Scientist: The target is ubiquitin-related modifier 1 homolog: MSNHLNIIVEFKGGMELLFDNVTKKELSLPVNSGEDGSAPVEWTIKDLINHLKEKHLKERPELFVNDDSIRPGVLILVNDVDWEILGENEYKLADGDKVLFISTLHGG

The starting binder is a nanobody: QLQLVESGGGLVQAGGSLRLSCTASGSYIVMGWFRQGPGKEREFVAYITAKGGSTYYADSVKGRFTISRDNAKNTLYLQMNSLKSEDTAVYYCAAVPEYDDEDFVWGKGTRVTVSS

The two are predicted to dock like this:
């Protein structure tokens, strides 16, 4: 049994510019079975957003997050379904989930 | 490769209405509209998701514009009501393809001019 959650994260619509032009990344997220506080027991979308901010974001954090929440104007799709239908920040990631971040930002 | 063909642009008086169409040649994850006014940067207008049909609008058009689709024709519509001179722009259809790894695919644009 794996102690990791394997997910795919994708960035489009200019979002990739904040992540060193990476458009697709496979993440292996550690999961704690409740014995150690160094990793979460489960991952929500909020946890994923924070992880991306802390570990993968390369520049301009104000274009990705507003404080601890995703910036308005960023669309999040989980397996092509809008996260709003799935519970937004509270959605619990499942192994194999594809999470797509789409920015409405355009450089000019 | 996914192709997008817009139509429906034209000249309309302020307060009037216009409907834009965009036909897609294949499957998409999300489709929407952006616009670029004279001397301005391209800006988001509205989009709709293929799964679930969730819609999003820029604040500047909310309540006046409606995005919709006809799945049988694989066509996206933008109904623009209560048009203002500030809505004058080239309107671009855009989509994220379902099966390609490419970023947004863009149409060539359709011009909308709102006269006072």
């Amino acid at each position: 049994m794996s102690n990791h959650l394997n997910i795919i994260v994708e960035f489009k619509g200019g979002m990739e510019l904040l992540f060193d032009n990476v458009t697709k990344k496979e993440l292996s997220l550690p999961v704690n079975s409740g014995e150690d506080g160094s990793a979460p027991v489960e991952w929500t979308i909020k946890d994923l957003i924070n992880h991306l901010k802390e570990k993968h974001l390369k520049e301009r954090p104000e274009l990705f997050v507003n404080d601890d929440s995703i910036r308005p104007g960023v669309l999040i799709l989980v397996n092509d379904v809008d996260w709003e239908i799935l519970g937004e920040n509270e959605y619990k990631l499942a192994d194999g989930d594809k999470v797509l971040f789409i920015s409405t930002l355009h450089g000019g | 490769q996914l192709q997008l063909v817009e139509s429906g642009g034209g000249l309309v008086q302020a307060g009037g209405s216009l409907r834009l169409s965009c036909t897609a040649s294949g499957s998409y994850i999300v489709m929407g509209w952006f616009r670029q006014g004279p001397g301005k940067e391209r800006e988001f207008v509205a989009y709709i998701t293929a799964k679930g049909g969730s819609t999003y609008y820029a604040d500047s058009v909310k309540g006046r514009f409606t995005i919709s689709r006809d799945n049988a024709k694989n066509t996206l519509y933008l109904q623009m009501n209560s048009l203002k001179s500030e809505d004058t722009a080239v309107y671009y259809c855009a989509a994220v393809p379902e099966y390609d790894d490419e970023d947004f695919v863009w149409g060539k644009g359709t011009r909308v001019t709102v006269s006072s």

How does it sit?

Colleague: Every structure and outcome here is a model's prediction, plausible but unverified by experiment. Numbering runs sequentially along each chain, without an antibody scheme. The binder's Phe44, Tyr47, Tyr56 and Phe104 cover a largely hydrophobic patch including target Leu75, Ile102 and Thr104. Binder Ser54 and Tyr56 hydrogen-bond to target Asp82, while the acidic CDR3 loop lies against target Lys12 and Gly13.

Scientist: Taking that as the current lead, what does D101N in CDR3 do?

Colleague: It ranks about the same. The aspartate only grazes target Lys12, and the asparagine grazes Lys12 and Glu10, so this charge seems dispensable.

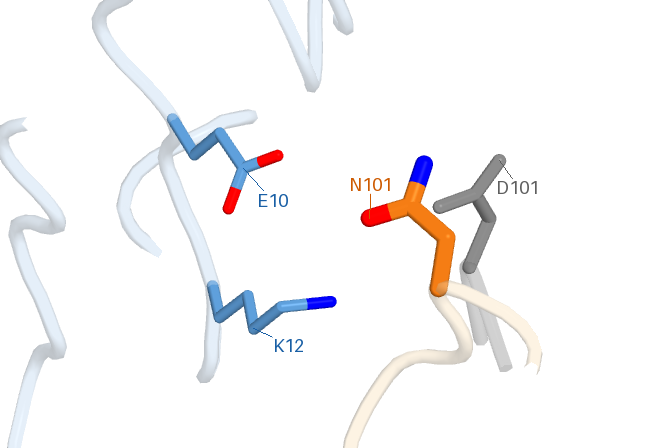
D101N beside target Glu10 and Lys12, with the old side chain gray, the new one orange and target residues blue. Each close-up shows one of several predicted models, with close polar atoms joined by dashes; some don't hold up in repeat predictions, and the text doesn't count them.

Scientist: What about Y47E with Y56N, flanking CDR2?

Colleague: That mutant ranks far lower. Both tyrosines lie against target Leu75, and Tyr56 also bonds to target Asp82. With smaller polar replacements, no reliable binding pose emerges, perhaps because so much aromatic surface disappears.

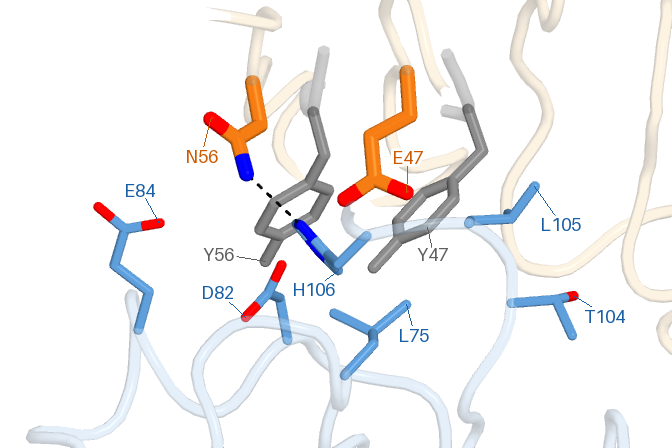
Y47E and Y56N near target Leu75, Asp82 and Thr104.

Scientist: And S54R in CDR2 with E98D in CDR3?

Colleague: The pair is inferior by the score. Arg54 gains a salt bridge to target Glu84, and Asp98 avoids the like charge of target Asp80. However, the serine's hydrogen bond to target Asp82 goes, and binder Tyr56 leaves target Leu75. Those losses may outweigh the gains.

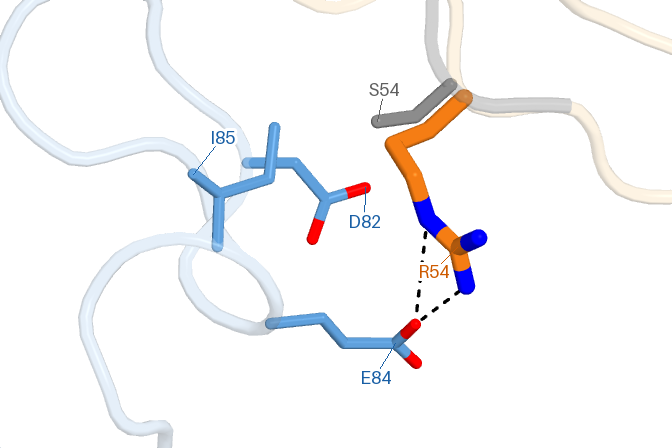
S54R beside target Asp82, Glu84 and Ile85.

Scientist: How do D101Y and E102Y fare together?

Colleague: They rank far lower. Originally, Asp101 skims target Lys12 and Glu102 makes a backbone hydrogen bond to it. The mutant cannot be placed with confidence; two bulky rings may disturb the loop.

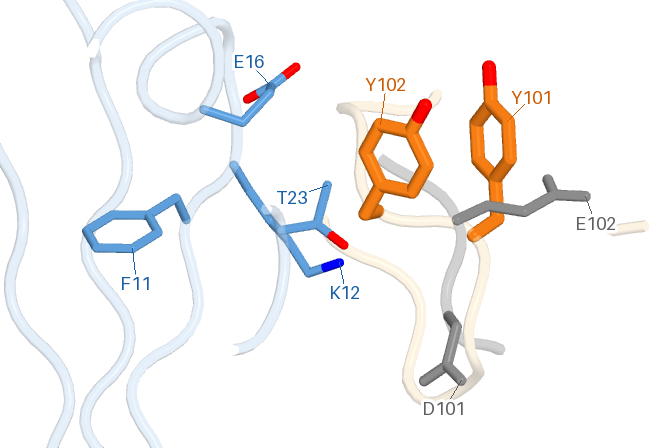
D101Y and E102Y near target Phe11, Lys12 and Glu16.

Scientist: And D100S with E102S?

Colleague: The ranking hardly moves. Position 100 goes from no steady contact to brushing target Lys12. Ser102 keeps the backbone bond to that lysine, which needs no particular side-chain charge.

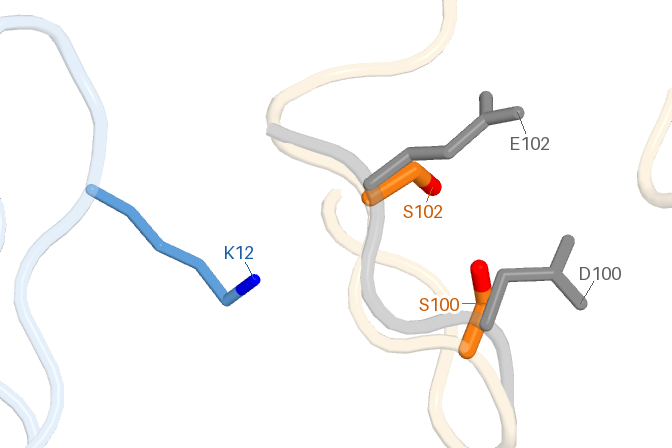
D100S and E102S beside target Lys12.

Scientist: What happens with S54Q and D103W?

Colleague: This mutant is far inferior by the score. In the current lead, Ser54 bonds to target Asp82, while Asp103 rests on target Lys12 and bonds to the Gly13 backbone. Larger side chains may not fit, but the new pose is too uncertain to blame either substitution.

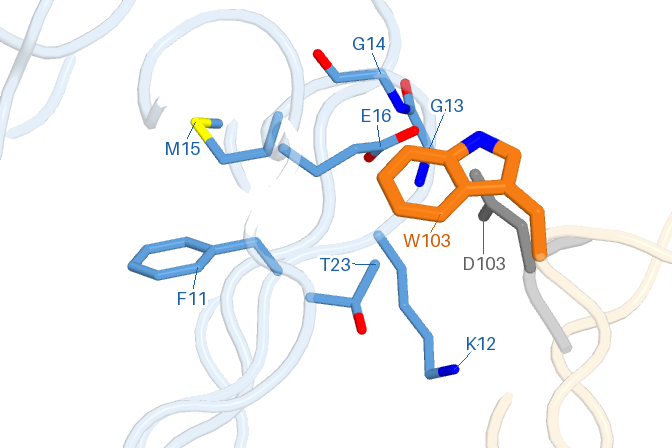
D103W laid onto the earlier design's pose, near target Lys12, Gly13 and Glu16.

Scientist: What about V30I in CDR1 with Y47N?

Colleague: It comes out about level. Ile30 settles against target Ile102, which valine only skims, while Asn47 gives up the ring's packing on target Leu75 and Thr104. Binder Lys51 also gains a salt bridge to target Asp80, so gains and losses may cancel.

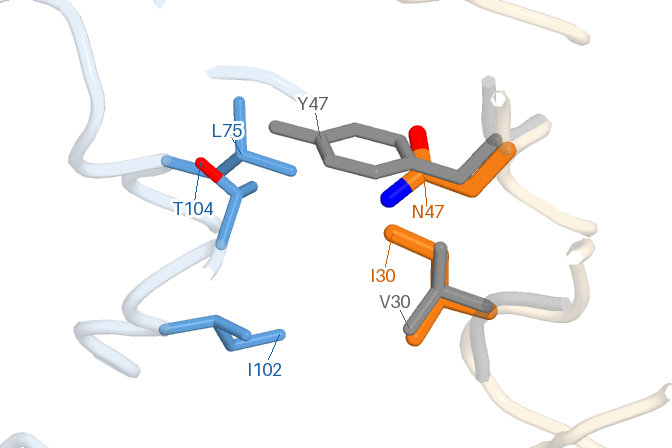
V30I and Y47N near target Leu75, Ile102 and Thr104.

Scientist: And V96I with D100S, both in CDR3?

Colleague: That ranks higher and becomes the current lead. Isoleucine keeps valine's contact with target Lys12 and, with one more carbon, also reaches Ile102. Ser100 again merely brushes the lysine. The added hydrophobic packing is the likelier cause, though neither substitution appears alone.

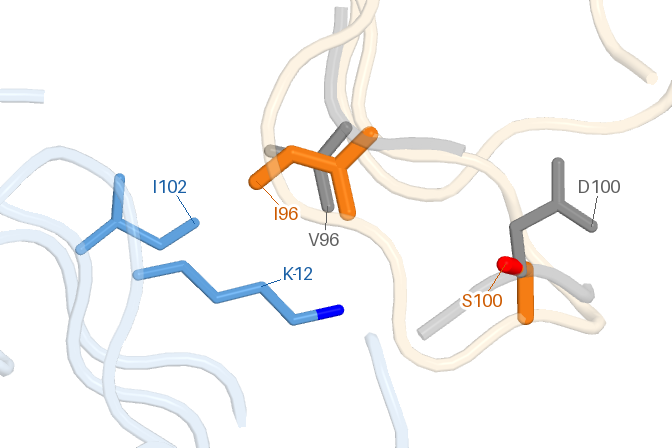
V96I and D100S beside target Lys12 and Ile102.

Scientist: Building on that, what does G52S in CDR2 do?

Colleague: It leaves the ranking essentially unchanged. Serine rests on target Ile85, which glycine hardly reaches, and binder Lys51 bonds to the backbone of target Asn79. These contacts bring no clear benefit, so Gly52 stays.

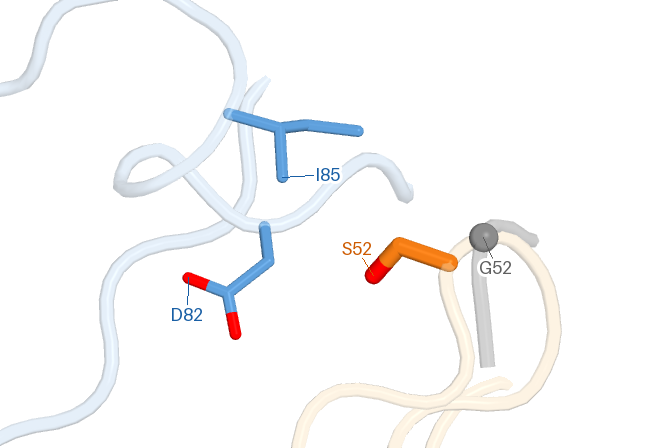
G52S near target Asp82 and Ile85.

Scientist: How about Y47F with K51H?

Colleague: Roughly a tie, so neither is kept. Phe47 retains target Thr104 but loses Leu75. His51 still lies against target Asp80 and Val81, without lysine's salt bridge. New packing of binder Thr49 on target Asp82 may compensate.

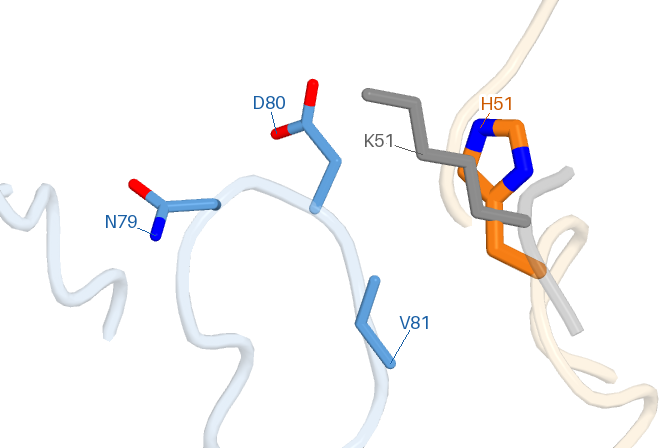
K51H beside target Asn79, Asp80 and Val81.

Scientist: And D101G?

Colleague: It ranks lower. Glycine removes a like charge near target Glu10 and just grazes Lys12, so contacts don't explain the drop. Since asparagine is tolerated here, glycine may make the loop too flexible.

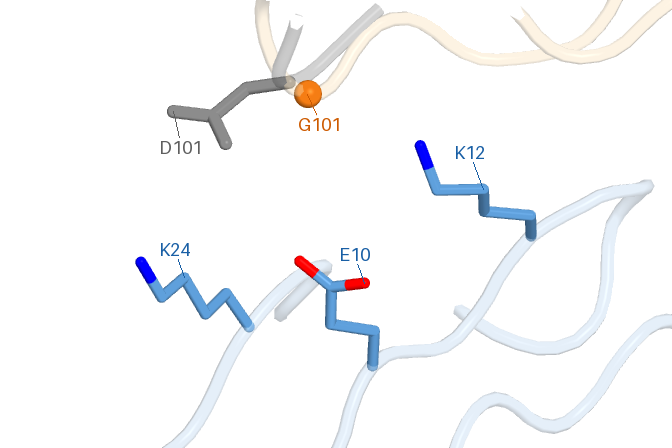
D101G near target Glu10, Lys12 and Lys24.

Scientist: What does I29H in CDR1 do?

Colleague: By the score, it is far inferior. Ile29 sits against target Asp80, whereas the mutant finds no dependable pose. A flat, polar ring may fit poorly where a branched hydrocarbon sits.

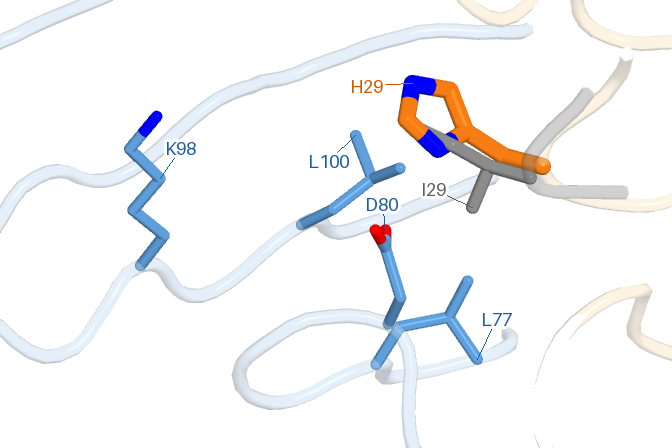
I29H near target Leu77, Asp80 and Leu100.

Scientist: And S54T?

Colleague: There is little difference, and serine stays. Both small hydroxyl side chains lie against target Asp82, so the extra methyl seems tolerated.

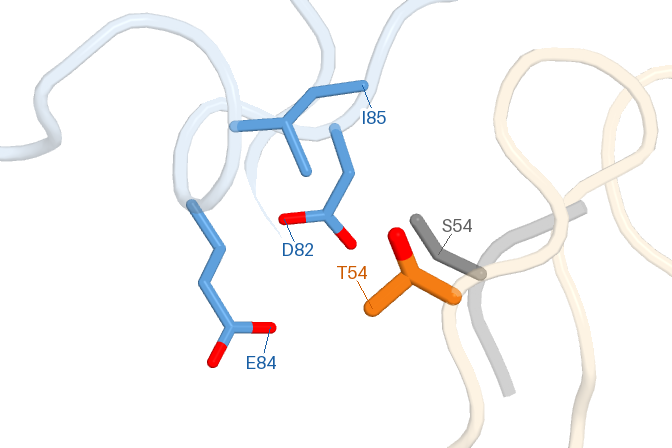
S54T beside target Asp82, Glu84 and Ile85.

Scientist: What about T49I in CDR2?

Colleague: It is superior by the score and becomes the current lead. Threonine scarcely reaches target Leu77, while isoleucine packs against both Leu77 and Asp82. Pairing hydrocarbon with that leucine probably explains the gain, even though binder Ser54 loses its packing on target Asp82.

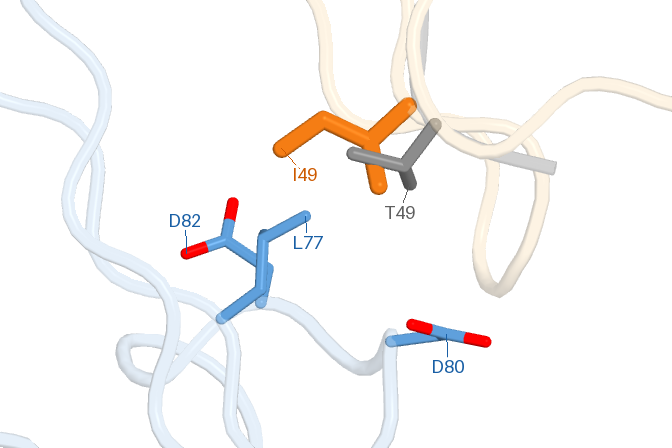
T49I beside target Leu77, Asp80 and Asp82.

Scientist: How do I96R and D103P fare?

Colleague: Together they rank far lower, with no trustworthy pose. Ile96 touches target Lys12 and Ile102, where a positive charge is probably unwelcome. Proline cannot supply Asp103's hydrogen bond to target Gly13, and it constrains the backbone. Either could be responsible.

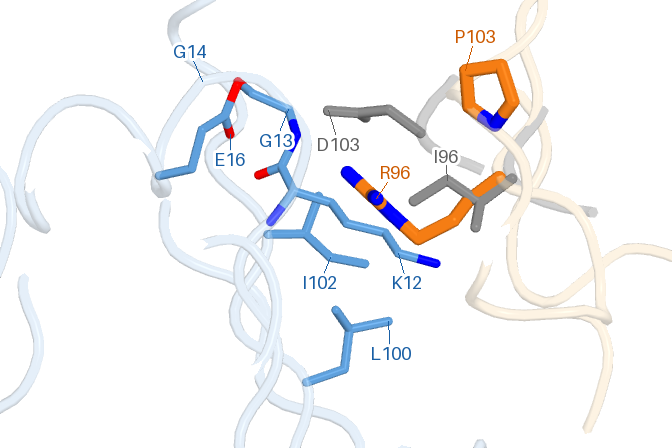
I96R and D103P laid onto the earlier design's pose, near target Lys12, Gly13 and Ile102.

Scientist: And V30I with E102D?

Colleague: The mutant is on a par with the current lead and is not kept. Ile30 again firms up a faint contact with target Ile102, without evident benefit, and Asp102 preserves the backbone bond to target Lys12.

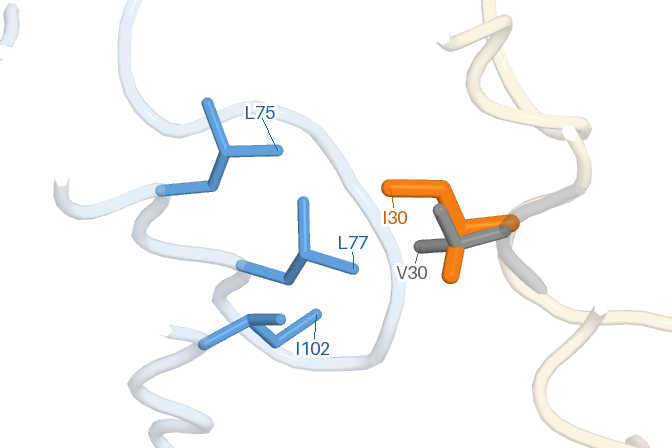
V30I near target Leu75, Leu77 and Ile102.

Scientist: What about Y47F with G52S?

Colleague: This pair ranks higher, and both are carried forward. Phe47 keeps target Thr104 while losing Leu75. Where glycine skims target Ile85, Ser52 now hydrogen-bonds to target Asp82, and binder Lys51 bonds to the backbone of target Asn79. Both substitutions appear in earlier mutants that tie, so the gain may depend on their pairing or on Ile49.

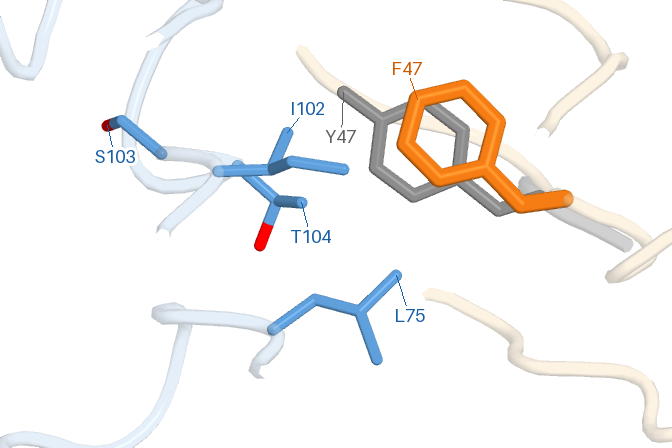
Y47F near target Leu75, Ile102 and Thr104.

Scientist: Which design is best overall?

Colleague: That one, which ranks far higher than the start and has a confidently predicted interface. It carries Y47F, T49I, G52S, V96I and D100S: QLQLVESGGGLVQAGGSLRLSCTASGSYIVMGWFRQGPGKEREFVAFIIAKSGSTYYADSVKGRFTISRDNAKNTLYLQMNSLKSEDTAVYYCAAIPEYSDEDFVWGKGTRVTVSS

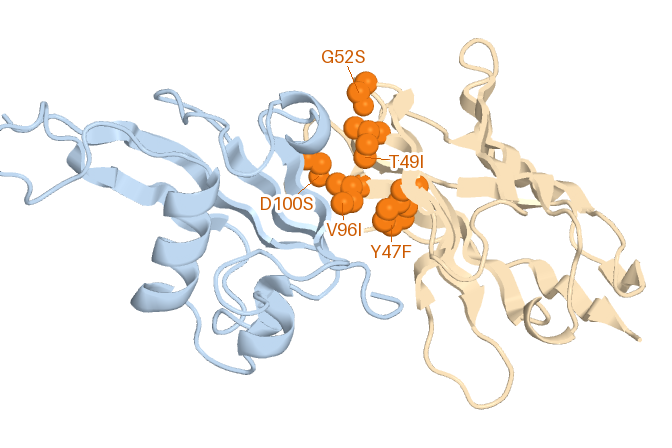
The final complex, with the target pale blue, the binder pale orange and side chains that differ from the start as orange spheres.

Scientist: So what does this target want from a binder?

Colleague: The predictions favor hydrophobic cover for its strands and nearby loop: binder Ile49 on target Leu77, Ile96 and Phe104 on target Ile102, Tyr56 on target Leu75, and Phe44 and Phe47 on target Thr104. They also favor hydroxyl groups around target Asp82, from binder Ser52, Ser54 and Tyr56, and a CDR3 that keeps its hydrogen bonds to target Lys12 and Gly13. Binder position 102 bonds through its backbone and accepts serine or aspartate.

They disfavor histidine at binder position 29 and glycine at 101. On the weaker evidence of paired substitutions, they also argue against large side chains at 54, arginine at 96, tyrosines at 101 and 102, replacing Asp103 with tryptophan or proline, and removing both aromatic rings at 47 and 56.